# Minibinder variants against sarcosine oxidase subunit gamma

The target was sarcosine oxidase subunit gamma from Acidimicrobiia.

Target sequence (possibly a single domain): MAESPAFESPVVRSYESSSGGPLMLTDASATTKWLVRAETGGAAADRMDAPFGSSRTAGGGAFVMGSRPGEWIVTGPADAVAEVVAGLDGVDSSEFVTALDWTHGRALFLVTGTDAPRMLEKVCSLDWSDAMTPNGAVASASVAKVTCDIARYDGDSAPTYMIFCDRSFGQYLFDALIDAGDEFGLAVGLPNG

Starting binder: MKFKIIDMETGEEFEFEKLEEMIEFSKKFGNPFKPVKVIVENEKGKEASYIMPAVLTMQAFESGDFKEYHKEITGKDFDDL

The predicted pose of the binder on its target:
């Protein structure tokens, strides 16, 4: 019988990985992701507590981003994400609320490093300056002509940009990001053993 | 077998003798999206390494399935290192 993993990344090409560096691209597509939709101004929206264009960190490392009016993406460790989604229990049945597991339907790529804005300017017209795209900012934009949801999440040392796209475009987008990062010495986070 | 995590933002290294110890440790990162390098060394001293966000260390190695993960992404059996 064939062995199949529980999740397969949309990135299937082999790449020669570098040993790391100050600008890194990683494939995070296996990370748990849920799409929540709800009425604006209702109890569910209050519980999500992430206005359109902004984000927050919830317990256990779950990241909640207001991707559109009445729409949120919740991503992070599976148990933390499940807890955020479970927090919608008990919303009055008169409110429209849906939660859908998007883990397998979306690619997720992380670009980490102080040069990430300069790299991303090559493939996306957002204003990537700290003033216009501060920590916690969320936007929908075209990246290399692929519709993406994007969030900035600053870690301990450098910004990380989370880039979500439809799974069907994942391989193309990953390759486009590699091309964009080449002049900045982009390190690609794939196995090299 | 030895397991190592390197925080790719700080360069700090952490070593473990058991897979379960590494997995439990990975839950303690404050930023689950930070890039880490995981190194698995077999009894012959051969290594495989993987760069991934910290949150994926559990998903890649849960229940000892790191060998399946290795085969999926490299096309080679881990035991053939």
């Amino acid at each position: 019988m064939a062995e199949s993993p529980a999740f397969e990344s949309p990135v299937v090409r082999s790449y020669e990985s570098s040993s790391g560096g100050p600008l890194m691209l990683t494939d995070a597509s296996a990370t748990t992701k849920w799409l929540v939709r709800a009425e604006t101004g209702g109890a569910a929206a209050d519980r999500m507590d992430a206005p359109f264009g902004s984000s927050r960190t919830a317990g256990g490392g779950a990241f909640v981003m207001g991707s559109r009016p009445g729409e949120w993406i919740v991503t992070g460790p599976a148990d933390a994400v499940a807890e955020v989604v479970a927090g919608l229990d008990g919303v009055d049945s008169s409110e429209f609320v849906t939660a859908l597991d998007w883990t397998h339907g979306r690619a997720l790529f992380l670009v980490t490093g102080t040069d990430a804005p300069r790299m991303l300017e090559k493939v996306c017209s957002l204003d990537w300056s700290d003033a216009m795209t501060p920590n916690g900012a969320v936007a929908s934009a075209s990246v290399a002509k692929v519709t993406c949801d994007i969030a900035r999440y600053d870690g301990d040392s450098a910004p990380t940009y989370m880039i979500f796209c439809d799974r069907s475009f994942g391989q193309y987008l990953f390759d486009a990001l590699i091309d964009a990062g080449d002049e900045f010495g982009l390190a690609v986070g794939l196995p090299n053993g | 077998m030895k397991f190592k995590i390197i925080d790719m933002e700080t360069g700090e290294e952490f070593e473990f003798e058991k897979l379960e110890e590494m997995i439990e440790f990975s839950k303690k990162f404050g930023n689950p999206f930070k890039p880490v390098k995981v190194i698995v060394e077999n009894e012959k001293g051969k290594e495989a390494s993987y760069i991934m966000p910290a949150v994926l260390t559990m998903q890649a190695f849960e229940s000892g399935d790191f060998k399946e993960y290795h085969k999926e992404i490299t096309g080679k059996d881990f035991d053939d290192l």

All structures and mutation effects described here were computational predictions, not measurements.

## Round 1: F29K

F29K was expected to make a stronger binder than the starting design, and the variant became the parent for subsequent mutations. Neither side chain at this loop position made steady contact with the target, so the benefit may have been indirect. Elsewhere, binder I51 gained packing against target M24, and binder P53 against target T26.

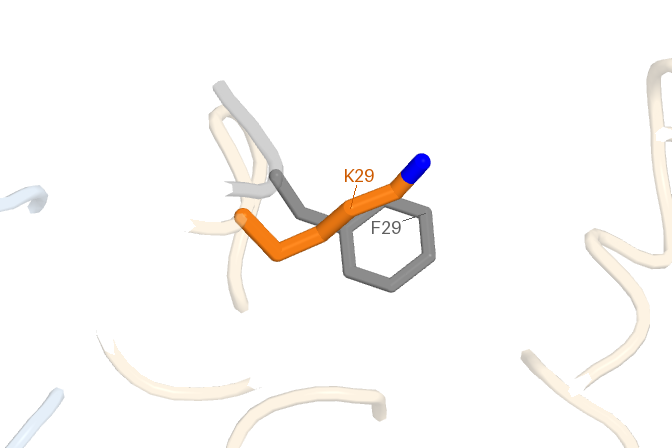
F29K, with the old side chain gray and the new one orange; target residues, otherwise blue, are too distant to appear. The close-ups each come from a single predicted structure, whose polar contacts are dashed; the text goes by what most predictions agree on, which may be fewer bonds.

## Round 2: P35H+H70T

The P35H+H70T variant was expected to be a weaker binder than the parent and was dropped. In strand 3, the histidine kept proline's contact with target M24 and hydrogen-bonded to target T26, but lost target T112. Binder M8, Y50 and I51 also lost packing. Position 70, in helix 3, had no steady contact either way, though its contribution could not be separated.

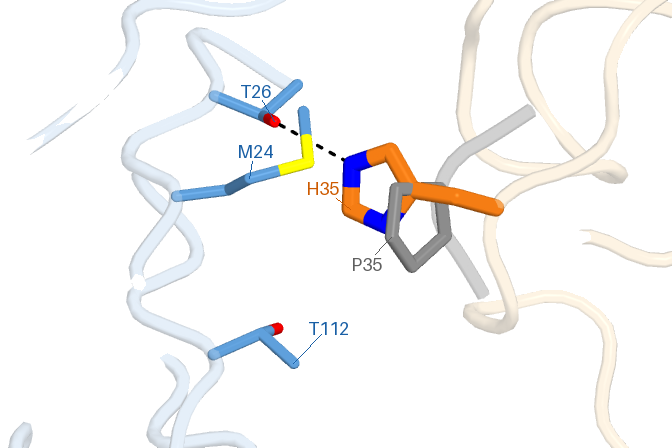
P35H beside target M24, T26 and T112.

## Round 3: P32V

With P32V, expected binding was about the same, and the parent was retained. Valine lay against target G61 and P77 just as the loop proline had, suggesting that either small nonpolar side chain could cover this patch.

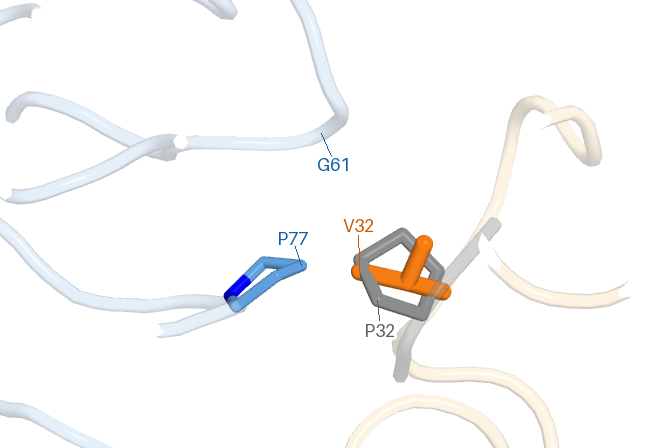
P32V with target G61 and P77.

## Round 4: Q59E+T74S

Q59E+T74S left predicted binding essentially unchanged and was not kept. Glutamate in helix 2 preserved the hydrogen bond to target T32, while adding packing and a backbone hydrogen bond at target A78. Position 74, in helix 3, formed no lasting contact in either design.

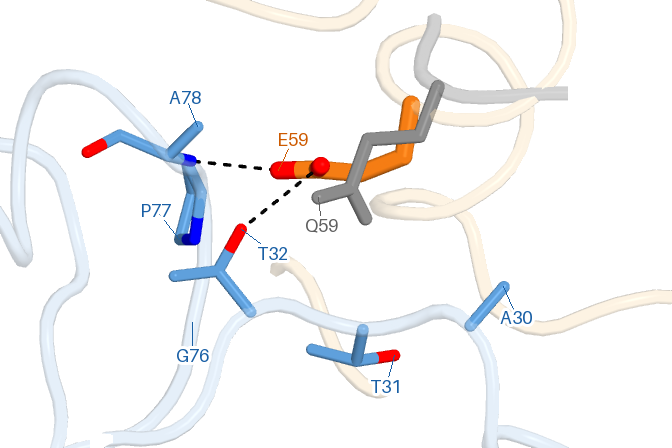
Q59E near target A30, T31, T32 and A78.

## Round 5: F33M+L56W

A far weaker binder was expected from F33M+L56W, so the parent stayed. The parent's loop residue F33 sat in a largely hydrophobic pocket formed by target F63, T75, G76, L110, Y153 and M162, while L56 in binder helix 2 rested on target A28 and A30. The variant could not be placed reliably on the target. Losing the ring, adding a bulky tryptophan, or both could have been responsible.

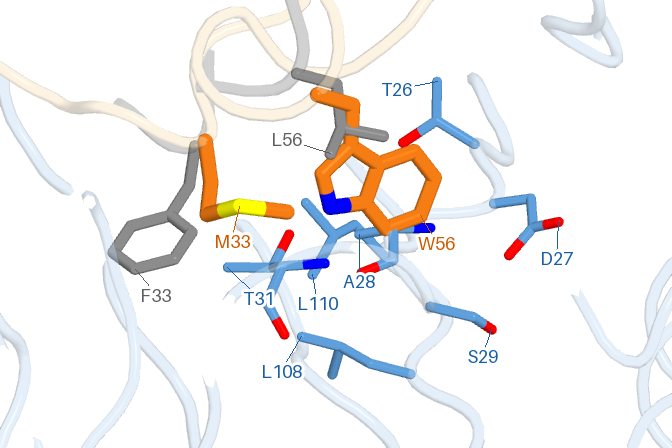
F33M+L56W laid onto the parent's pose, with target residues including A28, T31 and L110.

## Round 6: F33Y

F33Y alone was expected to give a much weaker binder and was rejected. No dependable binding geometry emerged. Tyrosine differs from phenylalanine by only a hydroxyl, so the pocket around target F63, L110 and M162 probably lacked the room or the hydrogen-bonding partner to bury that group.

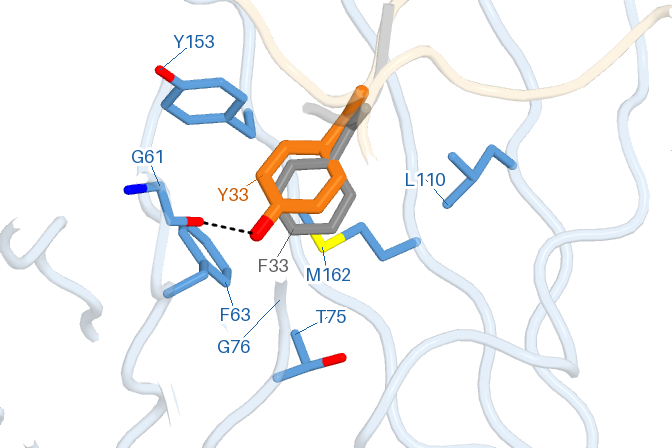
F33Y among target F63, L110, Y153 and M162.

## Round 7: I51N+Q59I

I51N+Q59I sharply weakened predicted binding and was discarded. In the parent, I51 in strand 4 touched target M24 and G189, and binder Q59 hydrogen-bonded to target T32. The variant's placement was uncertain. One mutation made a hydrophobic contact polar and the other removed a hydrogen-bonding side chain, and either might have mattered.

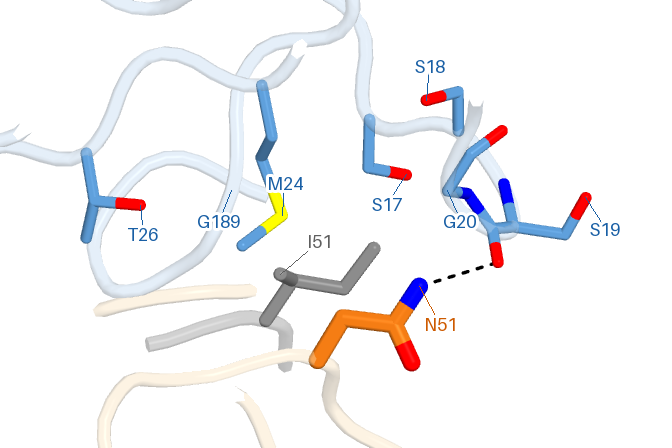
I51N near target M24, T26 and G189.

## Round 8: E9R+K37L

The E9R+K37L variant was expected to bind about as well as the parent, which stayed in place. Arginine in the loop removed a like-charge pairing with target D156, but traded hydrogen bonds to target S157 and A158 for one to the backbone of target P22. These effects may have cancelled. In strand 3, K37L gave up only a glancing contact with target S19.

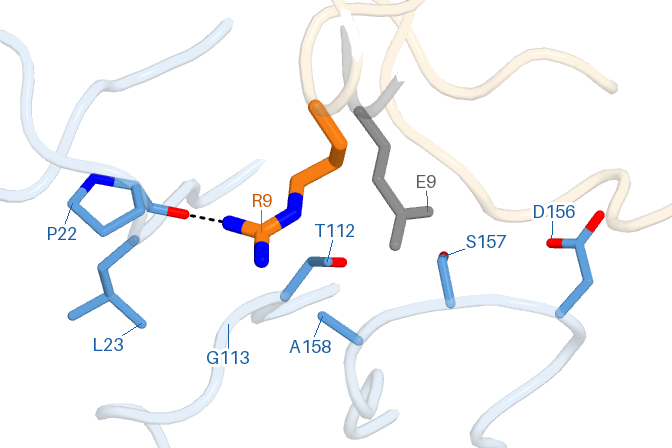
E9R with target P22, D156, S157 and A158.

## Round 9: F33I+S49K

F33I+S49K was set aside as a far weaker predicted binder. Its position on the target was unresolved. Binder S49, in strand 4, had only grazed target N192, so poor filling of the pocket by a branched isoleucine seemed the likelier cause, although the lysine was not tested alone.

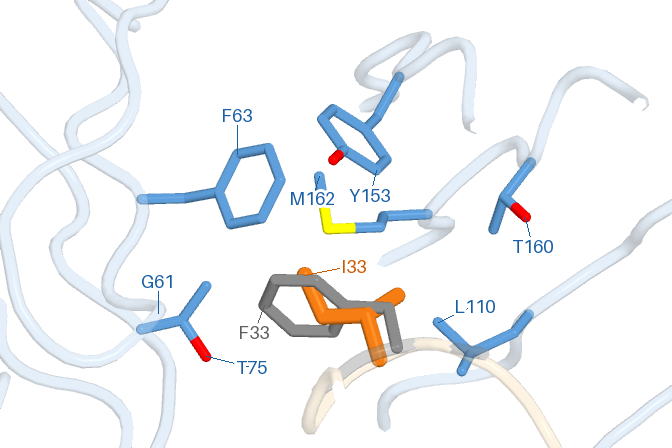
F33I amid target F63, L110, Y153 and M162.

## Round 10: F33D+I73W

Expected binding fell steeply with F33D+I73W, and neither mutation was kept. There was no reliable complex to inspect, but burying aspartate's charge in the hydrophobic pocket would probably be costly. Tryptophan might also have disturbed helix 3, where binder I73 had leaned on target P191.

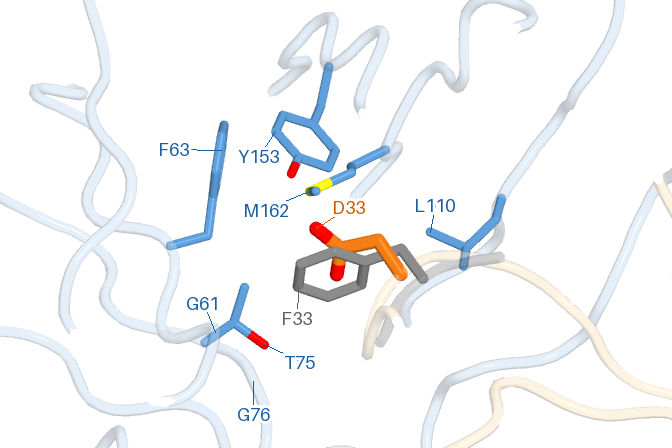
F33D superimposed on the parent's pose, with target F63, L110, Y153 and M162.

## Round 11: I51A

The single mutant I51A was expected to be a much weaker binder and was rejected. It had no well-defined placement. Alanine presumably could not span the space that isoleucine filled against target M24 and G189, though the larger residue may also have supported the binder's own fold.

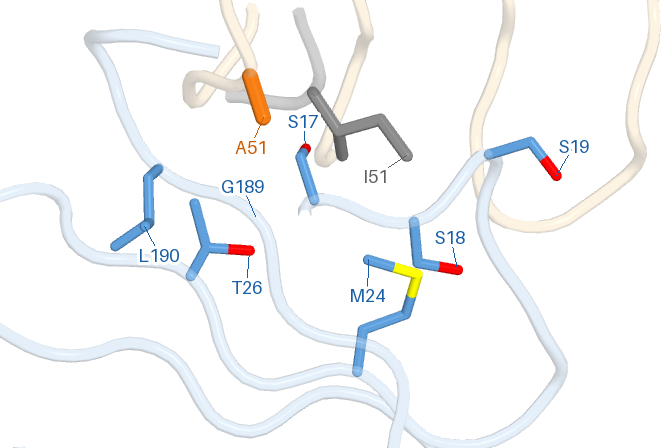
I51A beside target M24, T26, G189 and L190.

## Round 12: K37F+L56N

For K37F+L56N, the expectation was a far weaker binder, and the parent was retained. The variant could not be positioned with confidence. Binder K37 had been marginal to the interface, so a plausible but unisolated cause was the polar asparagine replacing leucine against target A28 and A30.

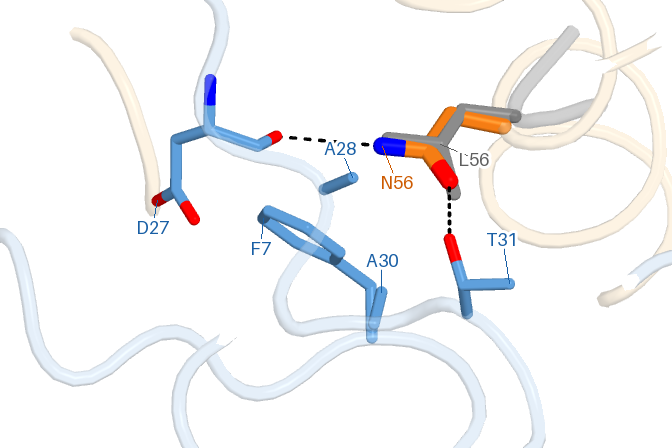
L56N near target A28, A30 and T31.

## Round 13: M8L+K37Y

M8L+K37Y was expected to weaken binding and was not carried forward. Leucine in the loop still touched target M24, as methionine had, and tyrosine lost only lysine's faint contact with target S19. The contacts did not explain the decline.

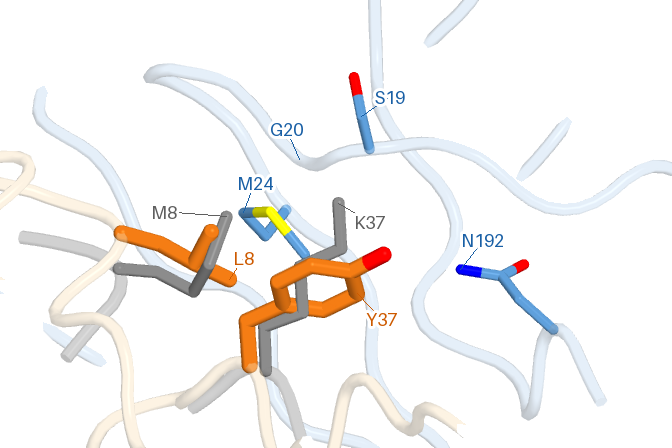
M8L+K37Y with target S19, G20, M24 and N192.

## Round 14: E9I+I73K

A stronger binder was expected from E9I+I73K, and both mutations joined F29K in the parent. Isoleucine gave up glutamate's hydrogen bonds and merely brushed target S157, but it removed a negative charge beside target D156. Lysine maintained the packing against target P191, presumably through its aliphatic stem. Elsewhere, binder I51 lost target M24 and binder Q59 lost its hydrogen bond to target T32. Relief of repulsion may have helped, but round 8 had removed the same charge without a net gain, and neither mutation was isolated.

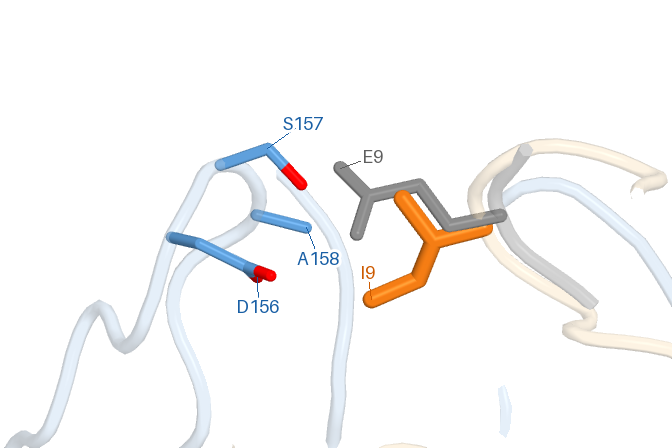
E9I beside target D156, S157 and A158.

## Round 15: F33L+K37I

Compared with the new parent, F33L+K37I was expected to be a far weaker binder and was dropped. Its binding geometry was uncertain. Because binder K37 scarcely reached target S19, the likelier explanation was that leucine, although hydrophobic, could not replace a flat aromatic ring in the pocket.

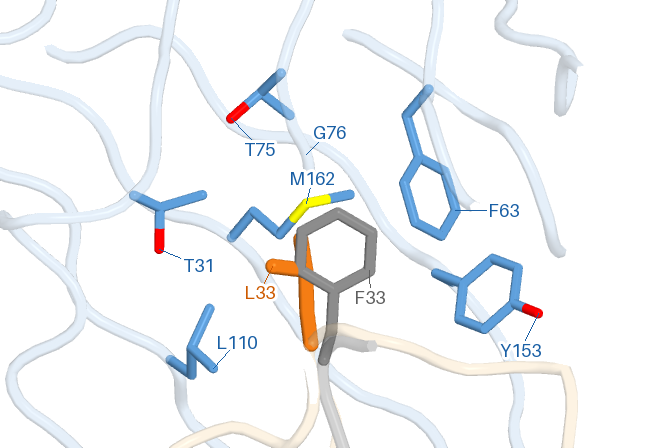
F33L among target F63, L110, Y153 and M162.

## Round 16: M58I+F61Y

M58I+F61Y gave what was expected to be a stronger binder, and it became the parent. Neither helix 2 position had steadily engaged the target before; now isoleucine met target P77, while tyrosine still made no lasting contact. The binder shifted, bringing its I9 against target P22 and T112 and its K29 into a salt bridge with target D156. Binder P32 lost target P77, and binder P53 lost target A28. The gain may have come from the new packing, the repositioning, or both.

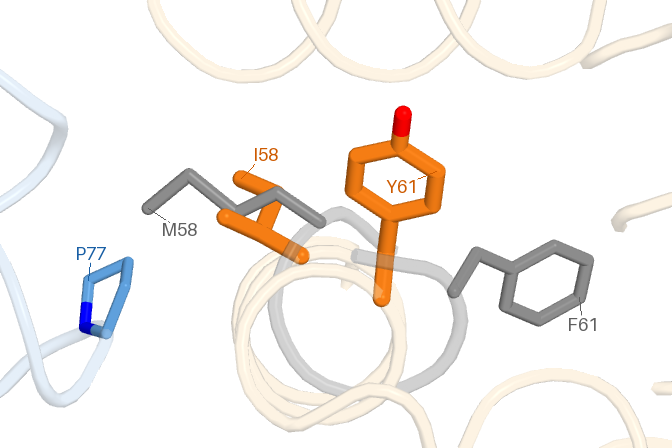
M58I+F61Y with target P77, the previous binder laid onto the new pose.

## Round 17: I9A+F33D

I9A+F33D was expected to bind much more weakly and was discarded. No trustworthy placement was found. Alanine shortened the side chain that had reached target P22 and T112, while aspartate again replaced the pocket-filling ring with a charge. The result echoed round 10, and the cost of I9A itself remained unknown.

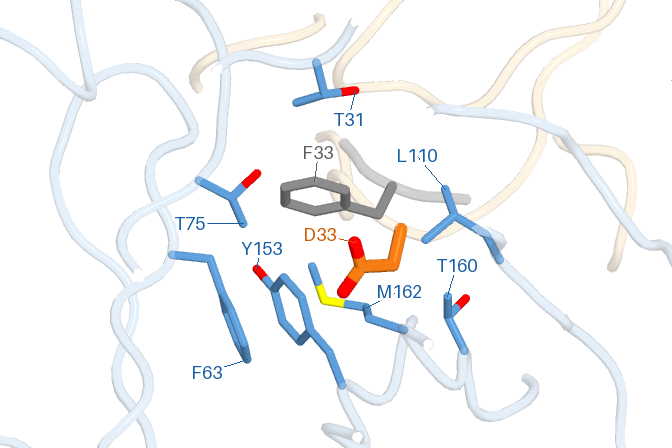
F33D overlaid on the parent's pose, with target F63, L110, Y153 and M162.

## Round 18: P35L+S63W

P35L+S63W yielded a weaker predicted binder, leaving the parent unchanged. Leucine kept proline's contacts with target M24 and T112 and added target T26, while position 63 in helix 2 had no steady contact before or after. The binder shifted, and its M8 and I9 lost their packing. That loss may have outweighed new contacts from binder N31 to target D156 and binder P32 to target P77.

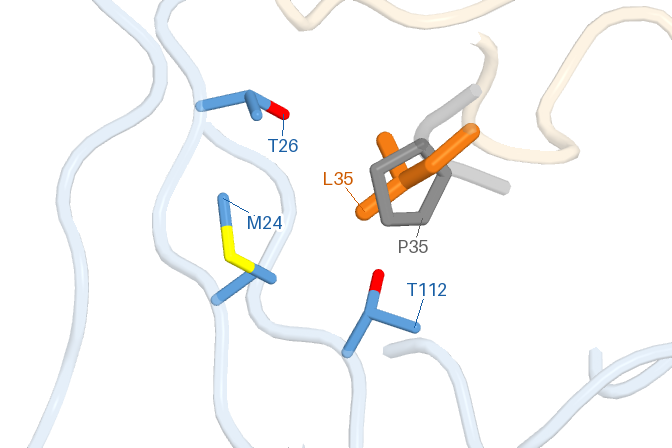
P35L beside target M24, T26 and T112.

## Final design and target preferences

The best design came from round 16 and carried E9I+F29K+M58I+F61Y+I73K. It was expected to be a far stronger binder than the start, and its interface was predicted with confidence.

Final binder: MKFKIIDMITGEEFEFEKLEEMIEFSKKKGNPFKPVKVIVENEKGKEASYIMPAVLTIQAYESGDFKEYHKEKTGKDFDDL

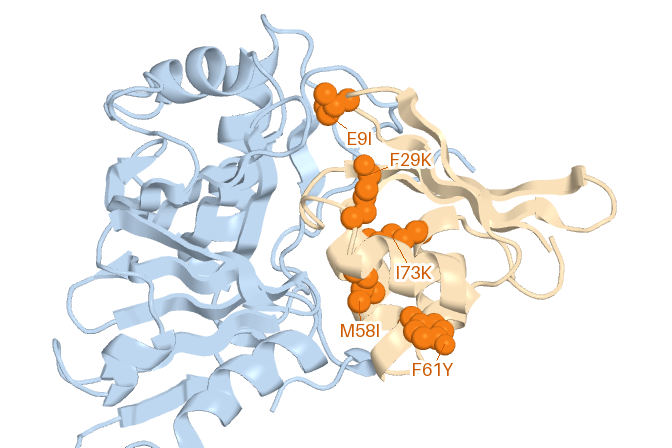
The final complex, with the target pale blue, the binder pale orange and side chains that differ from the start as orange spheres.

Above all, the predictions favored phenylalanine at binder position 33, in the pocket lined by target F63, L110, Y153 and M162. They also favored isoleucine at 51 against target G189. Paired mutations suggested keeping leucine at 56 against target A28 and A30, and proline at 35 against target M24 and T112.

Around this core, the preferred binder placed nonpolar I9 on target P22 and T112, I58 on target P77, K73 on target P191, and a positive K29 opposite target D156. Its Q59 hydrogen-bonded to target A30, T32 and A78. In an earlier parent, glutamate was tolerated at 59, as was valine at 32.

The predictions argued against every tested replacement of binder F33, even tyrosine, and against shrinking I51. With less certainty, since the mutations came in pairs, they also disfavored asparagine at 51 or 56, tryptophan at 56, and larger side chains at 35, even when these added local contacts.